Designing a minibinder against UPF0102 protein A2W24_02590

The target is UPF0102 protein A2W24_02590, from the Patescibacteria group; the sequence used here may be just one domain of it.

Target sequence: MKQFNRQTGKKAEALAVAVLREKGYKILEQNWGNKFGEIDIIAQDGKTLVFVEVKAKTGTNLGTPEEMVGQGKLGKVQQMAMRYLEGKDVPCRIDVVAVVLEASGELERLTHYENVY

Starting sequence of the 92-residue minibinder: QRHRFLAEQIARRLRDEGRLEIRPGESVTFTVRDAASGETYTVTLRRLERPLFRSRNTATFLLTVSDPDGRRSLNSVLFRANRAADLAIPLQ

The two are predicted to dock like this:
Amino acid sequence: MKQFNRQTGKKAEALAVAVLREKGYKILEQNWGNKFGEIDIIAQDGKTLVFVEVKAKTGTNLGTPEEMVGQGKLGKVQQMAMRYLEGKDVPCRIDVVAVVLEASGELERLTHYENVY
Amino acid sequence: QRHRFLAEQIARRLRDEGRLEIRPGESVTFTVRDAASGETYTVTLRRLERPLFRSRNTATFLLTVSDPDGRRSLNSVLFRANRAADLAIPLQ
Repeated sequence: MKQFNRQTGKKAEALAVAVLREKGYKILEQNWGNKFGEIDIIAQDGKTLVFVEVKAKTGTNLGTPEEMVGQGKLGKVQQMAMRYLEGKDVPCRIDVVAVVLEASGELERLTHYENVY
Repeated sequence: QRHRFLAEQIARRLRDEGRLEIRPGESVTFTVRDAASGETYTVTLRRLERPLFRSRNTATFLLTVSDPDGRRSLNSVLFRANRAADLAIPLQ
């Protein structure tokens, strides 16, 4: 179970990276952080830094991005984003990528929600 | 709130009911009107050059919904569809 969940998470993150690249983002970091928190993907959309939380899930009726990830987790992502920025004043945002997989492990769909925090 | 699901709704209709004859790497852009709000959105449907996963007779599409002035994307959906399906695009 733990190993399957890690493989699912790695696949979801790889798919998120592929979609972001397809949309023209530059991937700067993956799994950036320390023992207090982690940001799944840090990317650049033009001059805007984008901090991305990736959620793998099943089913189609999971609610808003805020309901899927939770405000506590997004708050931790924001805290880690501030550490990454080190006081730089650059445009930034937090996004969520929700990856829906079939039982086979194949991608059913991926939804990218921009500016969710 | 409603616009957050618009891309998923459009993608589901295209996958279930539409026929898509778009070459790899090509795009189609069209508009949709949300009946509830009356707002018009720009939709770009692109077929990826290469599928992100291996599957016989399927193609991968990226659907992006942009705000009414077309300046920035609101959300996007990546999905698979049978490449033999034709696109039925609602016209305004």

The site centres on a target strand running from E108 to E114, along with a helix carrying A18, V19, E22 and K23 and a patch around E66. The binder's fourth strand pairs with the target strand, its first helix reaches E66, R109, T111 and Y113, and its second strand and the following loop meet the target helix.

All structures and binding changes here are computed predictions, not observations. Each variant is built on, and compared with, the best design so far, called the parent.

The first variant combines R15Y and V77I, which together are expected to lower affinity greatly. Binder R15, in the first helix, only grazes target E108, while V77, in the fourth strand, rests against target T111. The variant cannot be placed reliably on the target. Isoleucine may crowd the paired strands, but either edit could be responsible.

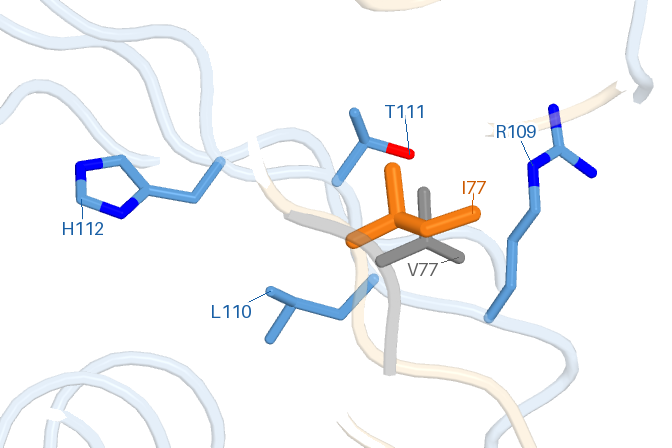
V77I is overlaid on the parent's pose near target R109 to H112, with the old side chain gray, the new one orange and target residues blue. The close-ups each come from a single predicted structure, whose polar contacts are dashed; the description keeps to bonds found in a majority of the models.

Relative to the parent, L78G makes the predicted interaction much weaker. Binder L78, in the fourth strand, nestles against target V19, L107 and L110 and shares a backbone hydrogen bond with L110. With glycine, no dependable complex emerges. It probably leaves this hydrophobic patch uncovered and makes the strand more flexible.

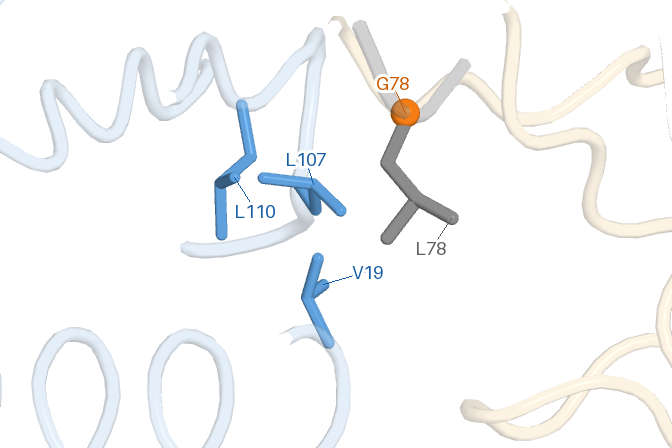
L78G is overlaid on the parent's pose beside target V19, L107 and L110.

In predicted binding, E8M with L48Y makes the binder far inferior to the parent. Binder E8, in the first helix, forms a salt bridge with target R109 and hydrogen bonds with T111 and Y113, while loop residue L48 leans on target E22. The variant's placement is uncertain. Methionine cannot reproduce that polar network, although the bulkier tyrosine may also contribute.

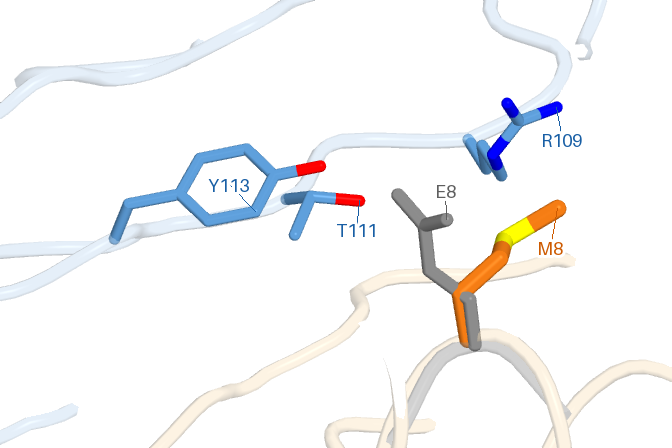
E8M is overlaid on the parent's pose beside target R109, T111 and Y113.

With L48R in place, the binder is predicted to underperform the parent. An arginine replacing the leucine beside target E22 could in principle form a salt bridge, but no reliable arrangement is found to support one. A nearby opposite charge seems insufficient here, perhaps because leucine's shape fits better.

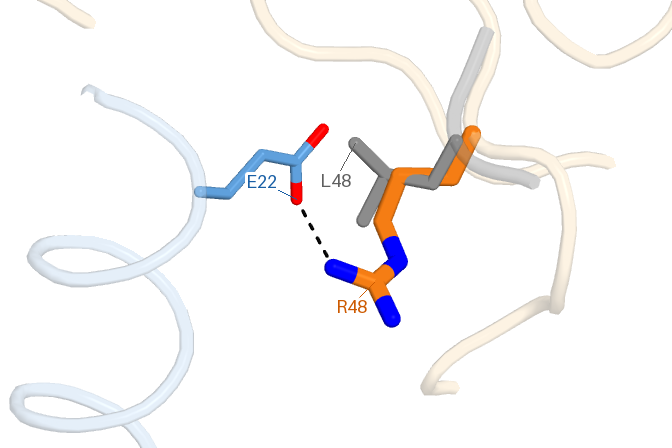
L48R is shown beside target E22.

The L78R variant shows sharply reduced binding in the prediction. Its position on the target is unresolved, but the edit puts a charge where the binder's leucine meets target V19, L107 and L110. Burying that charge among hydrophobic side chains is likely to be costly.

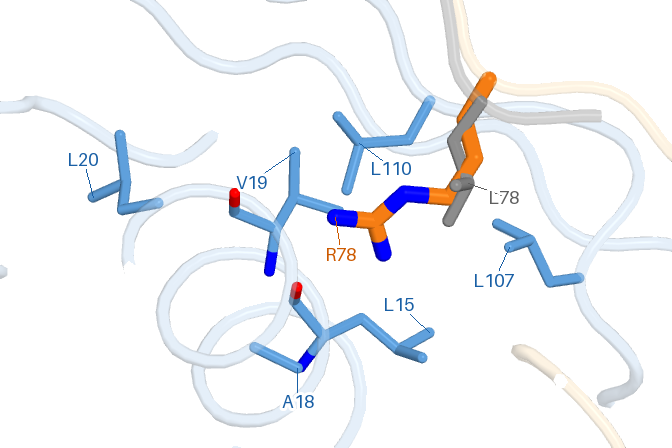
L78R is overlaid on the parent's pose among target residues including V19, L107 and L110.

S76E and L78F together are expected to lower affinity greatly. Binder S76, in the fourth strand, hydrogen bonds to target K23 and pairs with the backbone of H112. Glutamate could complement the lysine and phenylalanine keeps position 78 hydrophobic, yet no convincing complex forms. Both are larger than the residues they replace, so crowding at either position is plausible.

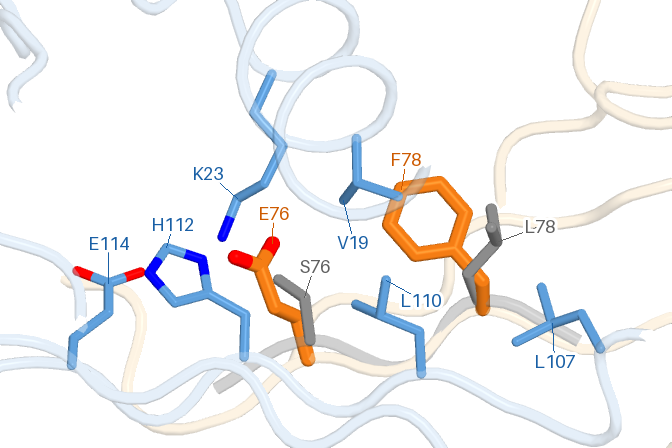
S76E and L78F are overlaid on the parent's pose near target V19, K23, L107, L110, H112 and E114.

Relative to the parent, F5H with S76K makes the modelled interaction much weaker. Binder F5, in the first helix, only brushes target G63, T64 and Y113. Lysine at binder position 76 would sit near target K23 and might repel it, but the variant has no trustworthy placement and the edits cannot be separated.

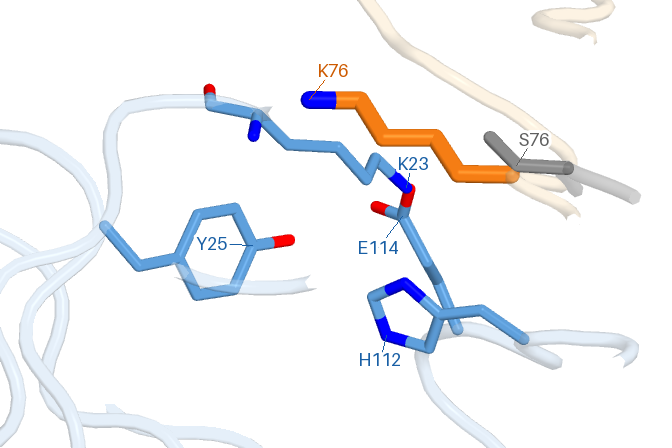
S76K is overlaid on the parent's pose near target K23, Y25, H112 and E114.

In predicted binding, N75L makes the binder inferior to the parent. Binder N75, in the fourth strand, hardly reaches target H112, whereas leucine settles against T111 and Y113. Meanwhile, binder E8 loses its salt bridge to target R109 and its hydrogen bond and packing with T111. The new hydrophobic contact apparently displaces more valuable polar ones.

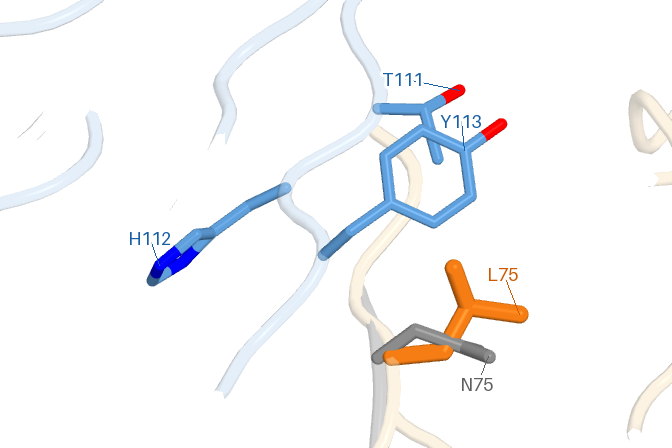
N75L is shown with target T111, H112 and Y113.

With L52Y and A84S in place, the binder is predicted to outbind the parent by a wide margin. At binder loop position 52, tyrosine keeps leucine's contact with target A18 and adds a hydrogen bond to E22, so its ring and hydroxyl suit this partly polar surface. Nearby, binder F53 and R54 gain packing against target E108 and E106 respectively, while L78 loses its contact with target L107. Position 84, also in a loop, has no lasting target contact before or after. Tyrosine is thus the likelier cause, though no variant isolates it. Both edits carry forward in the new parent.

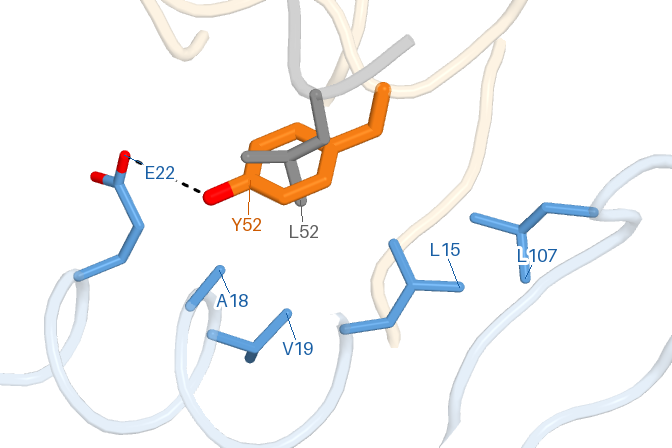
L52Y is shown with target L15, A18, V19, E22 and L107.

R54A and S73P, both in binder loops, are together expected to lower affinity greatly. Alanine gives up arginine's packing and salt bridge with target E106, and proline gives up serine's hydrogen bond to target E114. Each leaves only a glancing contact, and either loss could explain the result.

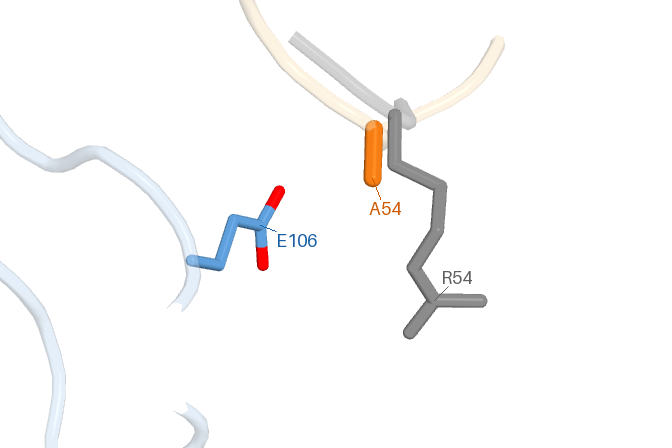
R54A is shown beside target E106.

Relative to the parent, L48F with R80Q makes the predicted interaction much weaker. In this parent, R80 in the fourth strand forms a salt bridge with target E102 and a hydrogen bond to the backbone of L107. The variant's binding geometry is uncertain. Glutamine lacks the charge for that bridge, and phenylalanine may fit poorly against target E22.

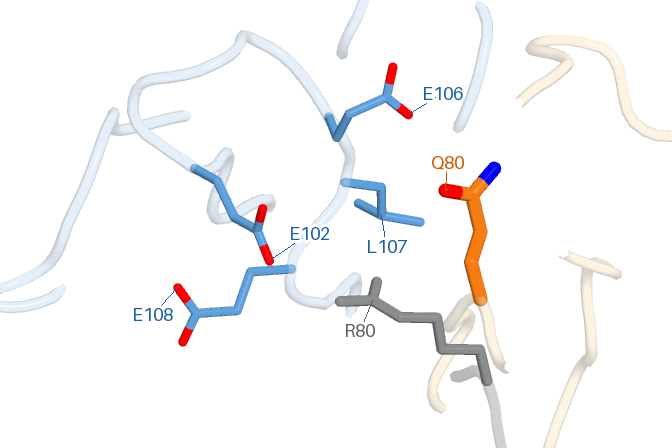
R80Q is shown with target E102, E106, L107 and E108.

The R4D variant shows greatly reduced predicted binding. Binder R4, in the first helix, forms a salt bridge with target E66 and lies against V116. Aspartate does neither and contacts target Y113 instead. Along the same helix, F5 loses its contact with target T64, and E8 loses its packing with T111 and its hydrogen bond to Y113. This suggests that the long, positive side chain helps seat the whole helix.

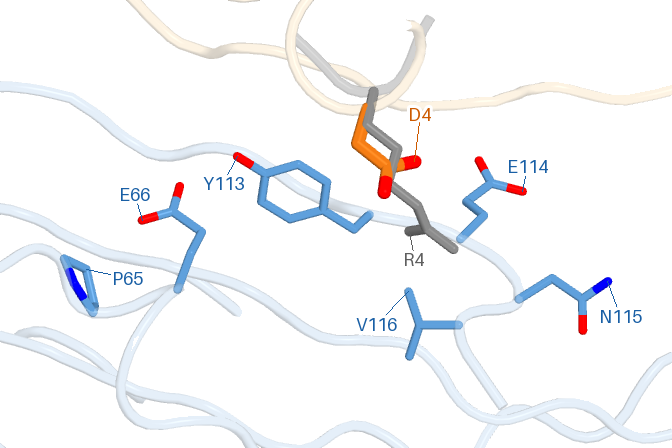
R4D is shown with target P65, E66 and Y113 to V116.

In computed binding, R46Y with N75S makes the binder far inferior to the parent. Binder R46, in the second strand, holds target E22 through a salt bridge and a hydrogen bond to its backbone. Tyrosine scarcely reaches E22, and binder Y52 also loses its hydrogen bond there. Serine at position 75 gives up the packing against target Y113 that asparagine has in this parent. Both changes may matter.

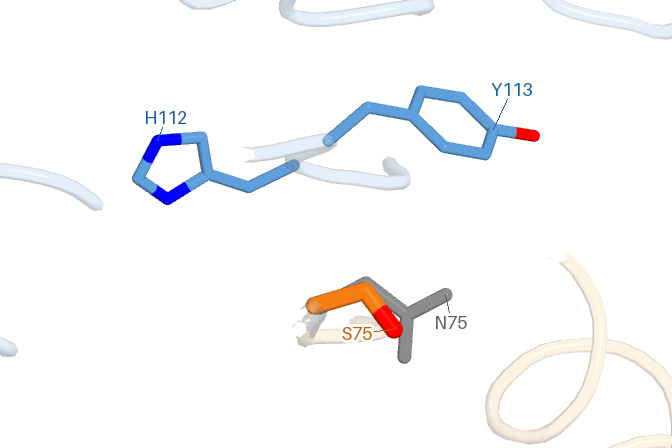
N75S is shown with target H112 and Y113.

With R4A and S73P in place, the binder is predicted to fall far short of the parent. Alanine loses the contacts with target E66 and V116, proline loses the hydrogen bond to target E114, and binder F5 again parts from target T64. This fits a need for arginine at position 4, although S73P could account for some or all of the drop.

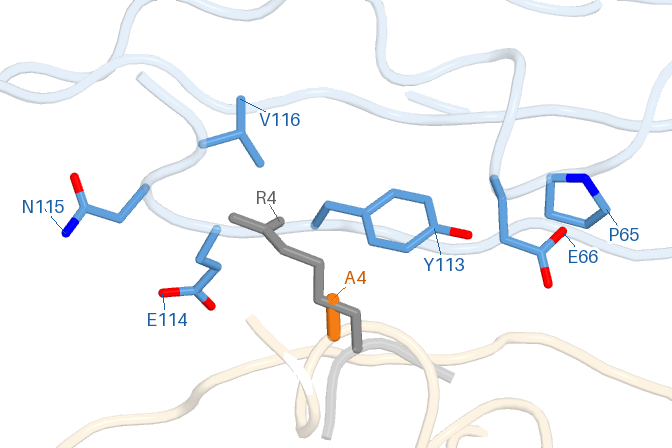
R4A is shown with target P65, E66 and Y113 to V116.

The N75R variant shows much poorer predicted binding. The binder's asparagine sits against target Y113, and with arginine no reliable complex is found. Since leucine also fares worse here, a reasonable inference is that this position prefers a compact polar side chain.

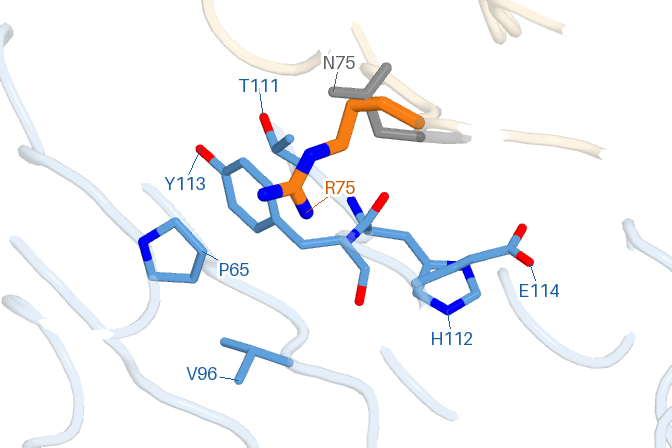
N75R is overlaid on the parent's pose near target P65, V96 and T111 to E114.

R4W and L74T together are expected to lower affinity greatly. Tryptophan cannot replace the salt bridge from binder R4 to target E66. Binder L74, in the fourth strand, pairs with target E114 through its backbone, which threonine could in principle still do. With the variant's placement unresolved, the share of each edit is unknown.

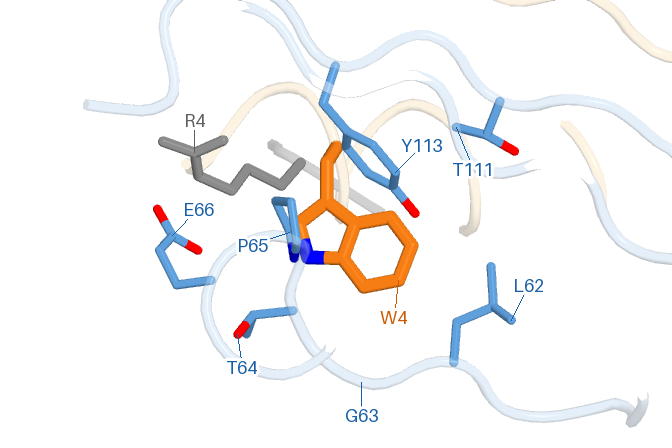
R4W is overlaid on the parent's pose near target L62 to E66, T111 and Y113.

Relative to the parent, D16R makes the predicted interaction stronger. Position 16, in the binder's first helix, has no persistent target contact with either side chain, and elsewhere binder V77 loses its packing against target T111. The contacts do not explain the gain. The edit is carried forward.

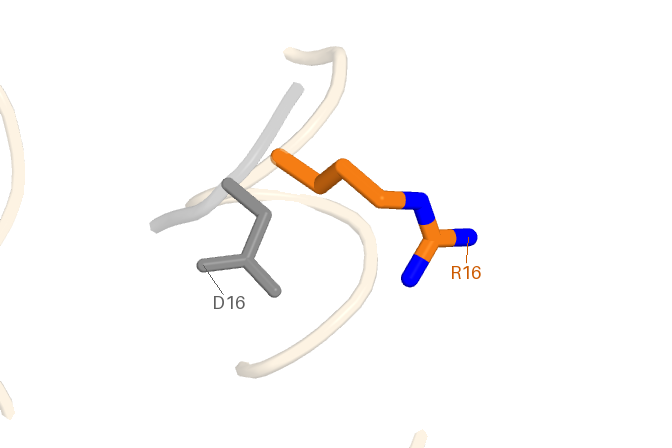
D16R is shown with no target residue close enough to be drawn.

The best design overall carries D16R, L52Y and A84S. It is predicted to bind far better than the starting design, and its interface is modelled with confidence.

Final sequence: QRHRFLAEQIARRLRREGRLEIRPGESVTFTVRDAASGETYTVTLRRLERPYFRSRNTATFLLTVSDPDGRRSLNSVLFRANRSADLAIPLQ

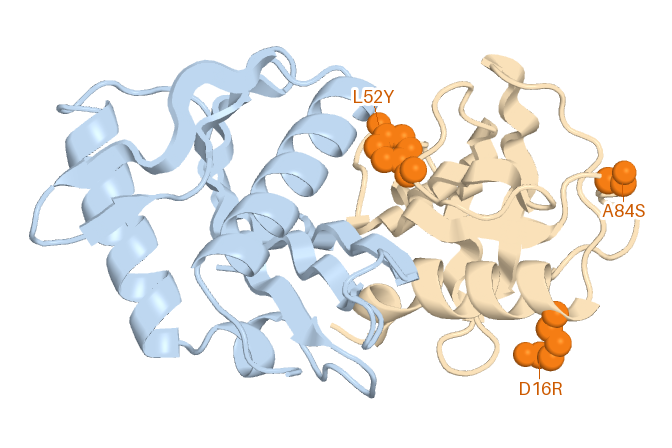
The final complex is shown with the target pale blue, the binder pale orange and the side chains that differ from the start as orange spheres.

Against this target, the predictions favor a binder strand whose positions 74, 76 and 78 pair with the backbone of target E114, H112 and L110. On that strand they favor hydrophobic leucine at 78, compact polar asparagine at 75 and, judging from paired edits, small serine at 76. In the first helix they favor arginine at 4 facing target E66, and probably glutamate at 8 facing R109, T111 and Y113.

Around this core, they favor positive or hydrogen-bonding partners for the target's glutamates: binder R46 and Y52 for E22, R54 for E106, R80 for E102 and S73 for E114, all inferred from edits made in pairs. Leucine remains the preferred residue tried at binder position 48, and arginine beats aspartate at 16 without a steady contact. The clearest things to avoid in the binder are glycine or arginine at 78, aspartate at 4, arginine at 48, and leucine or arginine at 75, where added packing can come at the expense of neighbouring polar contacts.